Engineer: This site asks a binder to hold exposed hydrophobic side chains while satisfying the carboxylates and backbone groups around them. It belongs to a Dps DNA-binding ferritin-like protein from an uncultured Caudovirales phage.

The target sequence is: MVTFTASIEQKADPVMDYVICLLNSVTTAHILHLSSRSYSQHKALEAFYTEIGDHVDDFVEAFQGKYGLLTKYPATADLFAEQDPIAYLEYLKTEVTTLRRADGFPQDSELQNITDEIMQLIDSTLYKLKFLA

The starting nanobody is: QVQLVESGGGLVQAGDSLRLSCAASGRLPEISAMGWFRQAPGKERERVASIRLRSGSTDYADSVKGRFTISRDNAKRTLYLQMNTLKPEDTAVYYCAALDYNNKDYWGQGTQVTVSS

The two are predicted to dock like this:
Amino acid sequence: MVTFTASIEQKADPVMDYVICLLNSVTTAHILHLSSRSYSQHKALEAFYTEIGDHVDDFVEAFQGKYGLLTKYPATADLFAEQDPIAYLEYLKTEVTTLRRADGFPQDSELQNITDEIMQLIDSTLYKLKFLA
Amino acid sequence: QVQLVESGGGLVQAGDSLRLSCAASGRLPEISAMGWFRQAPGKERERVASIRLRSGSTDYADSVKGRFTISRDNAKRTLYLQMNTLKPEDTAVYYCAALDYNNKDYWGQGTQVTVSS
Repeated sequence: MVTFTASIEQKADPVMDYVICLLNSVTTAHILHLSSRSYSQHKALEAFYTEIGDHVDDFVEAFQGKYGLLTKYPATADLFAEQDPIAYLEYLKTEVTTLRRADGFPQDSELQNITDEIMQLIDSTLYKLKFLA
Repeated sequence: QVQLVESGGGLVQAGDSLRLSCAASGRLPEISAMGWFRQAPGKERERVASIRLRSGSTDYADSVKGRFTISRDNAKRTLYLQMNTLKPEDTAVYYCAALDYNNKDYWGQGTQVTVSS
């Protein structure tokens, strides 16, 4: 009997999924920033999308230095449809938490440290979105 | 843990279209890919179509390319298979499936599709 695992030409790559998810967050947060009707949320989202890309670059460059190039980036990616910035950032937090623990995700302390910085940025942005007016 | 429930199967005539749905619930962030498989009487279960959830990349069996389209609705947590230009050889039980990042499979109970001449 054919299993899903056996039918897949390429196994799931949690590192690629992690990178794609975070790169998409730049555009998604930018759109939420432009769509915001709250000045405080507008500014919090701006700080987020301005900073997150540098953390992604740090992770990818360090990863590629240790393990070689990531390849086969998808030609397209679906943008997250959520219009609530808090719900979006909670979703992103869940994605990062899940992917960093998946089989095939590197457990090197320096790569996990960069992921901690990404988590800290997500959490500080959630604070600003939830509690500042 | 992921739960999958298929619907939309039935009896149709050759040339007709049919859309299958799969409602997914549970630990969805752990799922890397979803897909549709089918098993005709006396045959092994085969992959029909798959989609990678974060990239949206799709893959299809040669026998269904151009006729079937896999898609999903993230807001409703639903996977679809649009089946156009159905043929008698498409007659099978269709299964929704999910794959997690630890390469564990999750399967629905299946829905029957019968295509008459």

Analyst: All structures and outcomes here are computed predictions, untested by experiment. Numbering runs sequentially along each chain, without an antibody scheme.

Engineer: What does L99K do in CDR3?

Analyst: The binder's Leu99 rests against target Phe4 and Thr5. The mutation is expected to hurt. No reliable pose emerges, perhaps because a charge suits this nonpolar contact poorly.

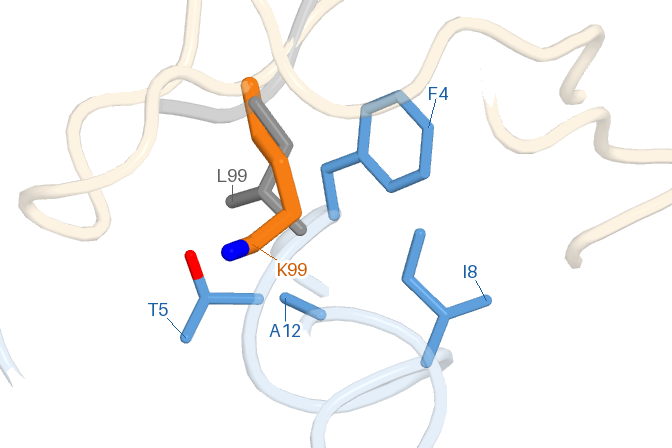
L99K is shown near target Phe4 and Thr5, with the old side chain gray, the new one orange and target residues blue. The close-ups each come from a single predicted structure, whose polar contacts are dashed; some don't hold up in repeat predictions, and the text doesn't count them.

Engineer: And E30S, in CDR1?

Analyst: Glu30 touches target Thr98. The change is predicted to be neutral and is not kept. Serine hydrogen-bonds to target Glu95 and Thr98, but losses elsewhere may offset that.

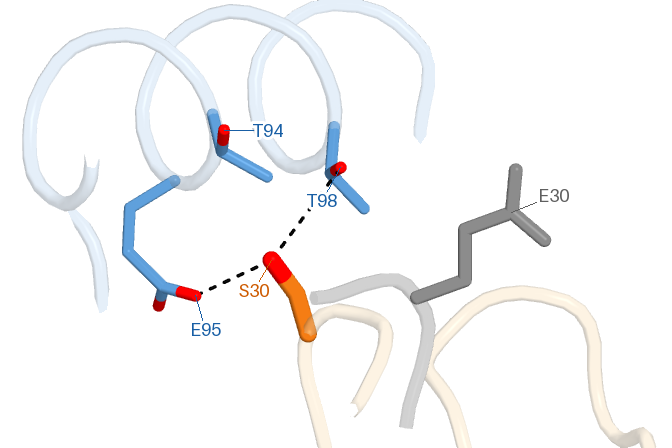
E30S is shown with target Thr94, Glu95 and Thr98.

Engineer: What about D105A, in CDR3?

Analyst: Asp105 contacts target Thr3 and Phe4, hydrogen-bonding to the Phe4 and Thr5 backbone and the Thr5 side chain. The variant is predicted to bind more weakly. Its placement is uncertain, plausibly because a methyl group cannot make those bonds.

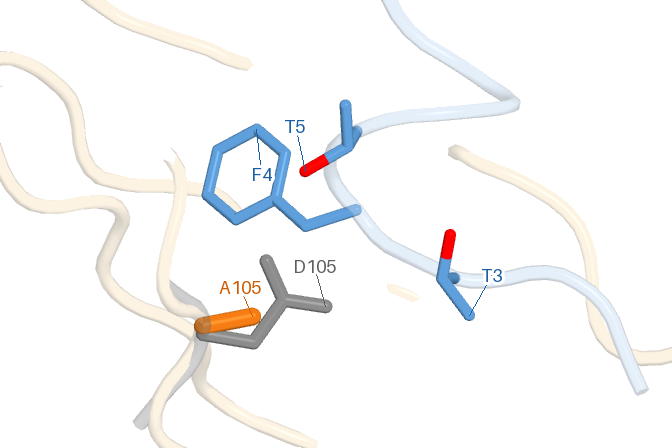
D105A is shown with target Thr3, Phe4 and Thr5.

Engineer: How does S57D/Y101A fare?

Analyst: Ser57 in CDR2 grazes target Pro74. Tyr101 in CDR3 lies against target Ala12, Pro14, Asp17, Leu99 and Ala102, hydrogen-bonding to Asp17. The pair is predicted to be deleterious, with no dependable pose. Losing the ring could explain it, though the mutations are not separated.

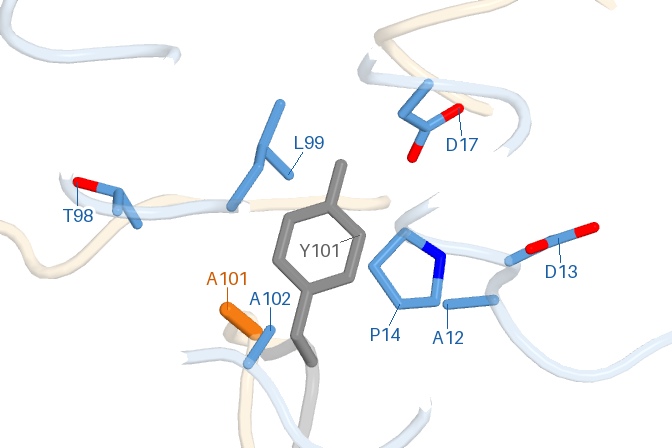
Y101A is overlaid on the earlier pose near target Pro14, Asp17 and Leu99.

Engineer: And S50D/S57I, both in CDR2?

Analyst: Ser50 touches target Phe4, while Ser57 only skims target Pro74. This is expected to help, and it becomes the baseline. Asp50 still meets Phe4 and Ile57 has no steady partner, so the contacts do not explain the gain.

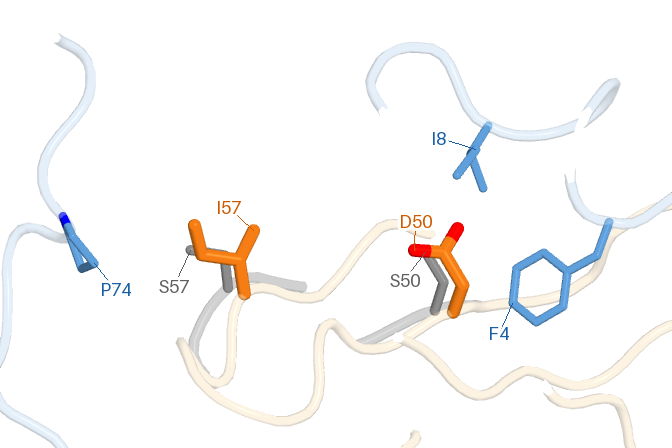
S50D/S57I is shown with target Phe4, Ile8 and Pro74.

Engineer: What happens with Y101A/D105E?

Analyst: In this baseline, Tyr101 meets target Pro14, Leu99 and Ala102 and bonds to Asp17, while Asp105 holds target Phe4 and its backbone. The variant is predicted to bind far more weakly and cannot be placed reliably. Disturbing two likely anchors may be responsible.

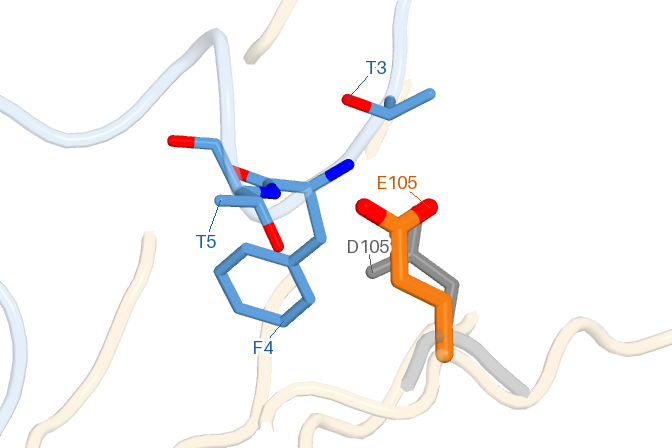
D105E is overlaid on the earlier pose near target Thr3, Phe4 and Thr5.

Engineer: And Y101N alone?

Analyst: Tyr101 starts with those same contacts. Replacing it is expected to hurt greatly, and no convincing pose remains. Asparagine can hydrogen-bond, but probably lacks the ring's reach and nonpolar surface.

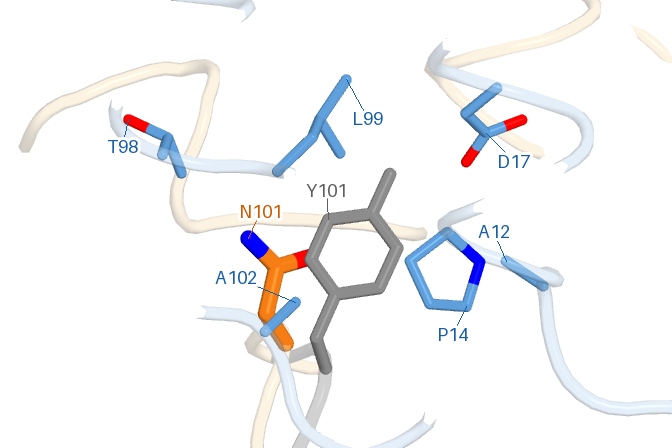
Y101N is overlaid on the earlier pose near target Pro14, Asp17 and Leu99.

Engineer: What does S55L do in CDR2?

Analyst: Ser55 touches target Pro74. The variant is predicted to bind far more tightly and becomes the baseline. Leucine keeps that contact and reaches target Ile20, likely burying more of a hydrophobic patch. The binder's Arg47 also gains a hydrogen bond to the target's Ser7 backbone.

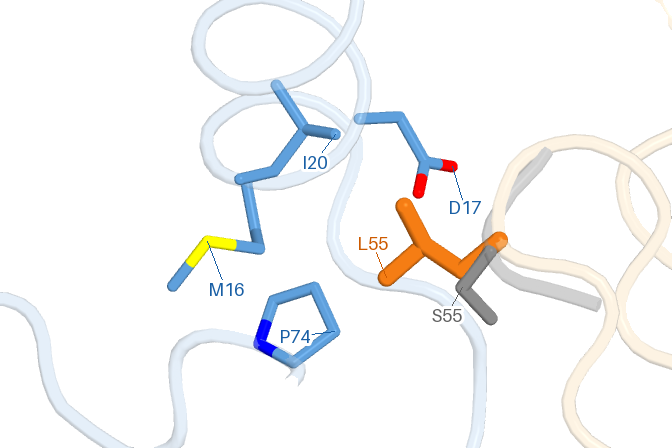
S55L is shown with target Met16, Ile20 and Pro74.

Engineer: How about R54I/D105E?

Analyst: Arg54 in CDR2 contacts target Asp17 and Leu99 and forms a salt bridge with Glu95; Asp105 holds target Phe4. The pair is predicted to be deleterious. Ile54 meets target Asp17, Ile20 and Cys21, while Glu105 bonds to target Phe4 and Thr5. The lost salt bridge is a plausible cause, though it is not isolated.

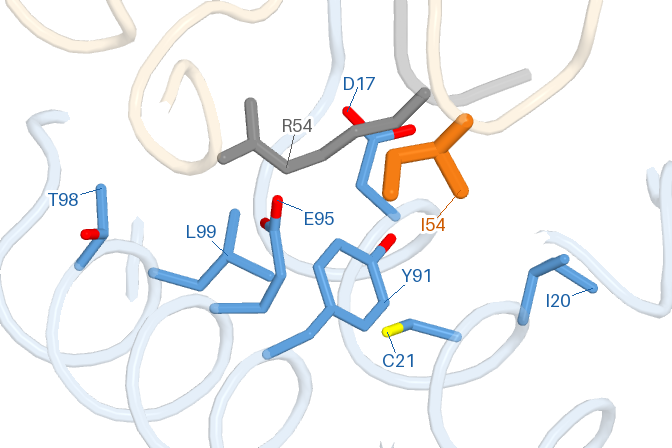
R54I is shown with target Asp17, Ile20, Cys21 and Glu95.

Engineer: And R52K/N102K?

Analyst: Arg52 in CDR2 touches target Ala12, and Asn102 in CDR3 bonds to the target's Asp103 backbone. Together the mutations are predicted to be beneficial, and both join the baseline. Lys52 keeps the Ala12 contact, Lys102 bonds to the target's Arg101 backbone, and the binder's Tyr101 pairs backbone to backbone with target Asp103. CDR3 may sit better, but neither mutation can take sole credit.

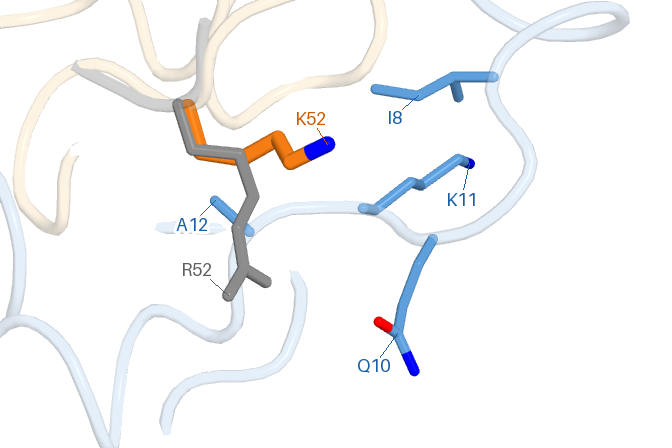
R52K is shown with target Gln10, Lys11 and Ala12.

Engineer: What follows from Y101D/N103T?

Analyst: Tyr101 has its nonpolar contacts and bonds to target Asp17 and Asp103. Asn103, also in CDR3, bonds to target Lys11 and, through its backbone, Thr5. The pair is expected to hurt badly, leaving the pose unresolved. Trading the ring for a carboxylate near Asp17 could cost packing and add repulsion.

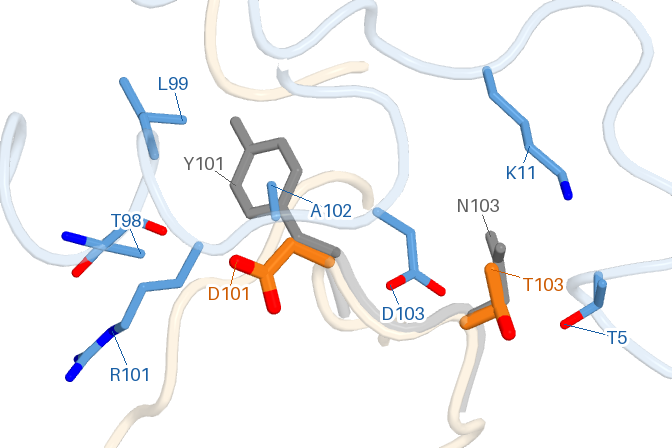
Y101D/N103T is overlaid on the earlier pose near target Thr5, Lys11, Leu99 and Asp103.

Engineer: And A33H/L55Y?

Analyst: Ala33 in CDR1 brushes target Phe4 and Ile8, while Leu55 covers target Met16, Ile20 and Pro74. This variant is predicted to bind much more weakly. His33 contacts target Phe4, Ile8, Lys11 and Ala12 and bonds to the Gln10 backbone. Tyr55 bonds to target Asp17 but leaves Met16 and Ile20. Crowding or lost hydrophobic burial may outweigh the new bonds.

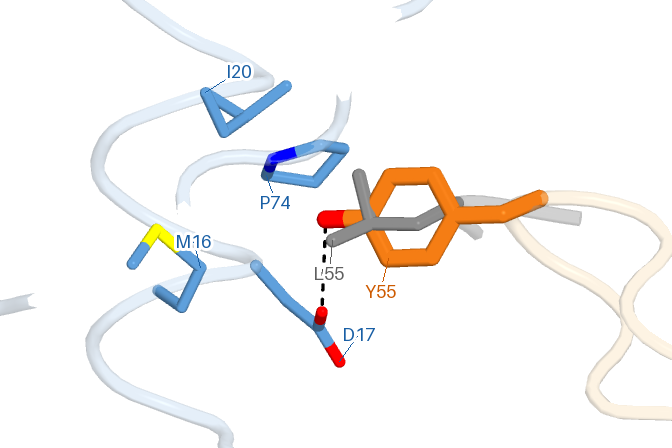
L55Y is shown with target Met16, Asp17, Ile20 and Pro74.

Engineer: What about G35T, in CDR1?

Analyst: Gly35 scarcely reaches target Phe4. The mutation is predicted to be strongly deleterious. Threonine grazes target Ile8, and the pose shifts, bringing binder Glu30 near the like charge of target Glu95. There may be too little room for a branched side chain.

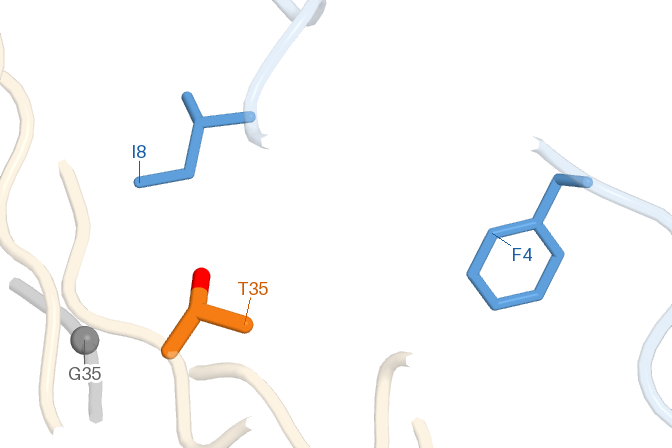
G35T is shown with target Phe4 and Ile8.

Engineer: How does K102R/D105Q fare?

Analyst: Lys102 bonds to the target's Arg101 backbone, and Asp105 grips target Thr3 through Thr5. The pair is expected to hurt severely. Arg102 keeps its bond, but Gln105 moves to target Ser7 and Ile8 in an altered pose. That suggests the lost aspartate grip matters more.

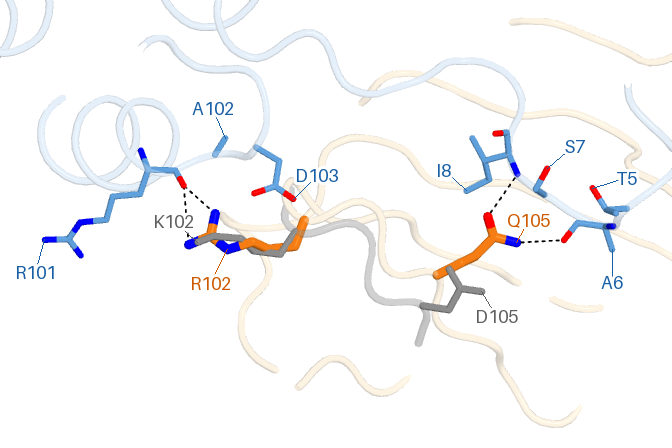
K102R/D105Q is shown with target Thr5, Ser7, Ile8 and Arg101.

Engineer: And P29A/K52L?

Analyst: Pro29 in CDR1 touches target Thr94, and Lys52 touches target Ala12. The variant is predicted to be neutral, so the baseline stands. Ala29 makes only glancing contact while Leu52 adds target Lys11. The effects may cancel, or both may be small.

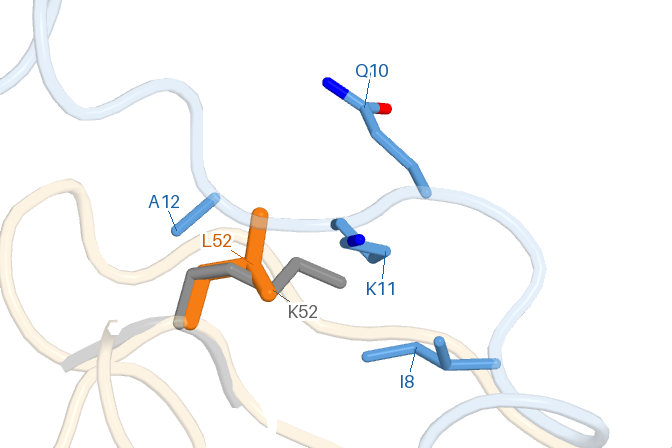
K52L is shown with target Lys11 and Ala12.

Engineer: What does S32Y/D105Y do?

Analyst: Ser32 in CDR1 lightly touches target Ala12, and Asp105 holds target Thr3 through Thr5. The variant is predicted to bind more weakly. Tyr32 meets target Ala12, Asp13 and Asp17, and Tyr105 bonds to the target backbone at Ile8 and Gln10. The binder shifts and its Phe37 leaves target Phe4 and Ser7, so the new contacts probably fail to repay those lost.

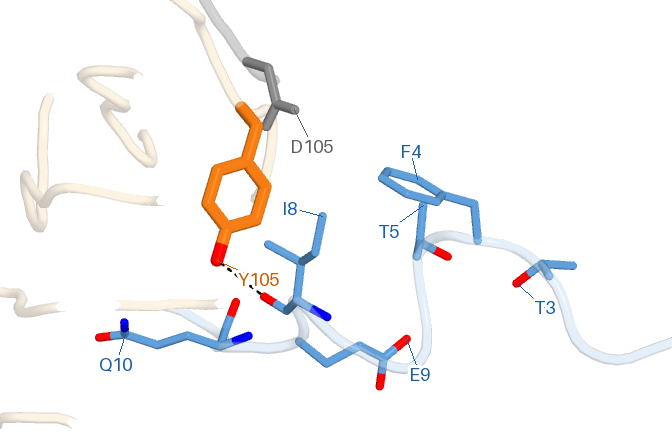
D105Y is shown with target Phe4, Thr5, Ile8 and Gln10.

Engineer: Which design is best overall?

Analyst: The one carrying S50D/R52K/S55L/S57I/N102K. It has a confidently modelled interface and is predicted to bind far more tightly than the start.

Its sequence is: QVQLVESGGGLVQAGDSLRLSCAASGRLPEISAMGWFRQAPGKERERVADIKLRLGITDYADSVKGRFTISRDNAKRTLYLQMNTLKPEDTAVYYCAALDYKNKDYWGQGTQVTVSS

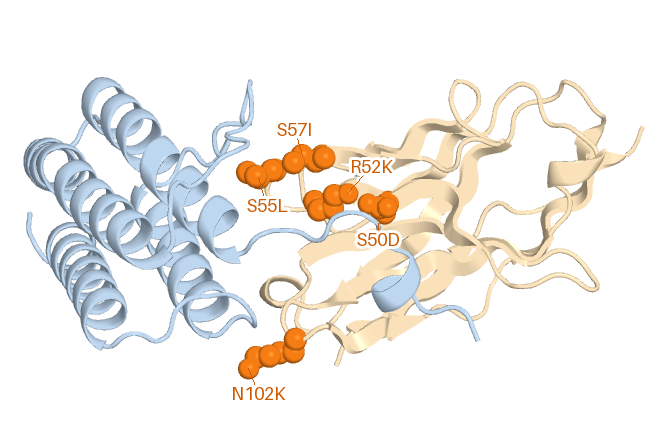
The whole complex shows the target in pale blue and the binder in pale orange, with side chains that differ from the start as orange spheres.

Engineer: What does this target want from a binder?

Analyst: The predictions favor covering three areas. Around target Phe4 and Thr5, they favor a nonpolar binder Leu99 and the hydrogen bonds of Asp105, with Phe37 and Trp107 alongside. Against target Pro14, Asp17 and Leu99, they favor Tyr101, which offers both a ring and a hydroxyl. Over target Met16, Ile20 and Pro74, they favor an aliphatic Leu55, the clearest single gain.

The binder's Arg54, paired with target Glu95, looks worth keeping, while Asp50/Ile57 and Lys52/Lys102 are supported only as pairs. On the binder, the predictions argue against lysine at 99, losing the ring at 101 or the carboxylate at 105, and adding bulk at Gly35. New contacts appear to be a poor trade when they displace these anchors.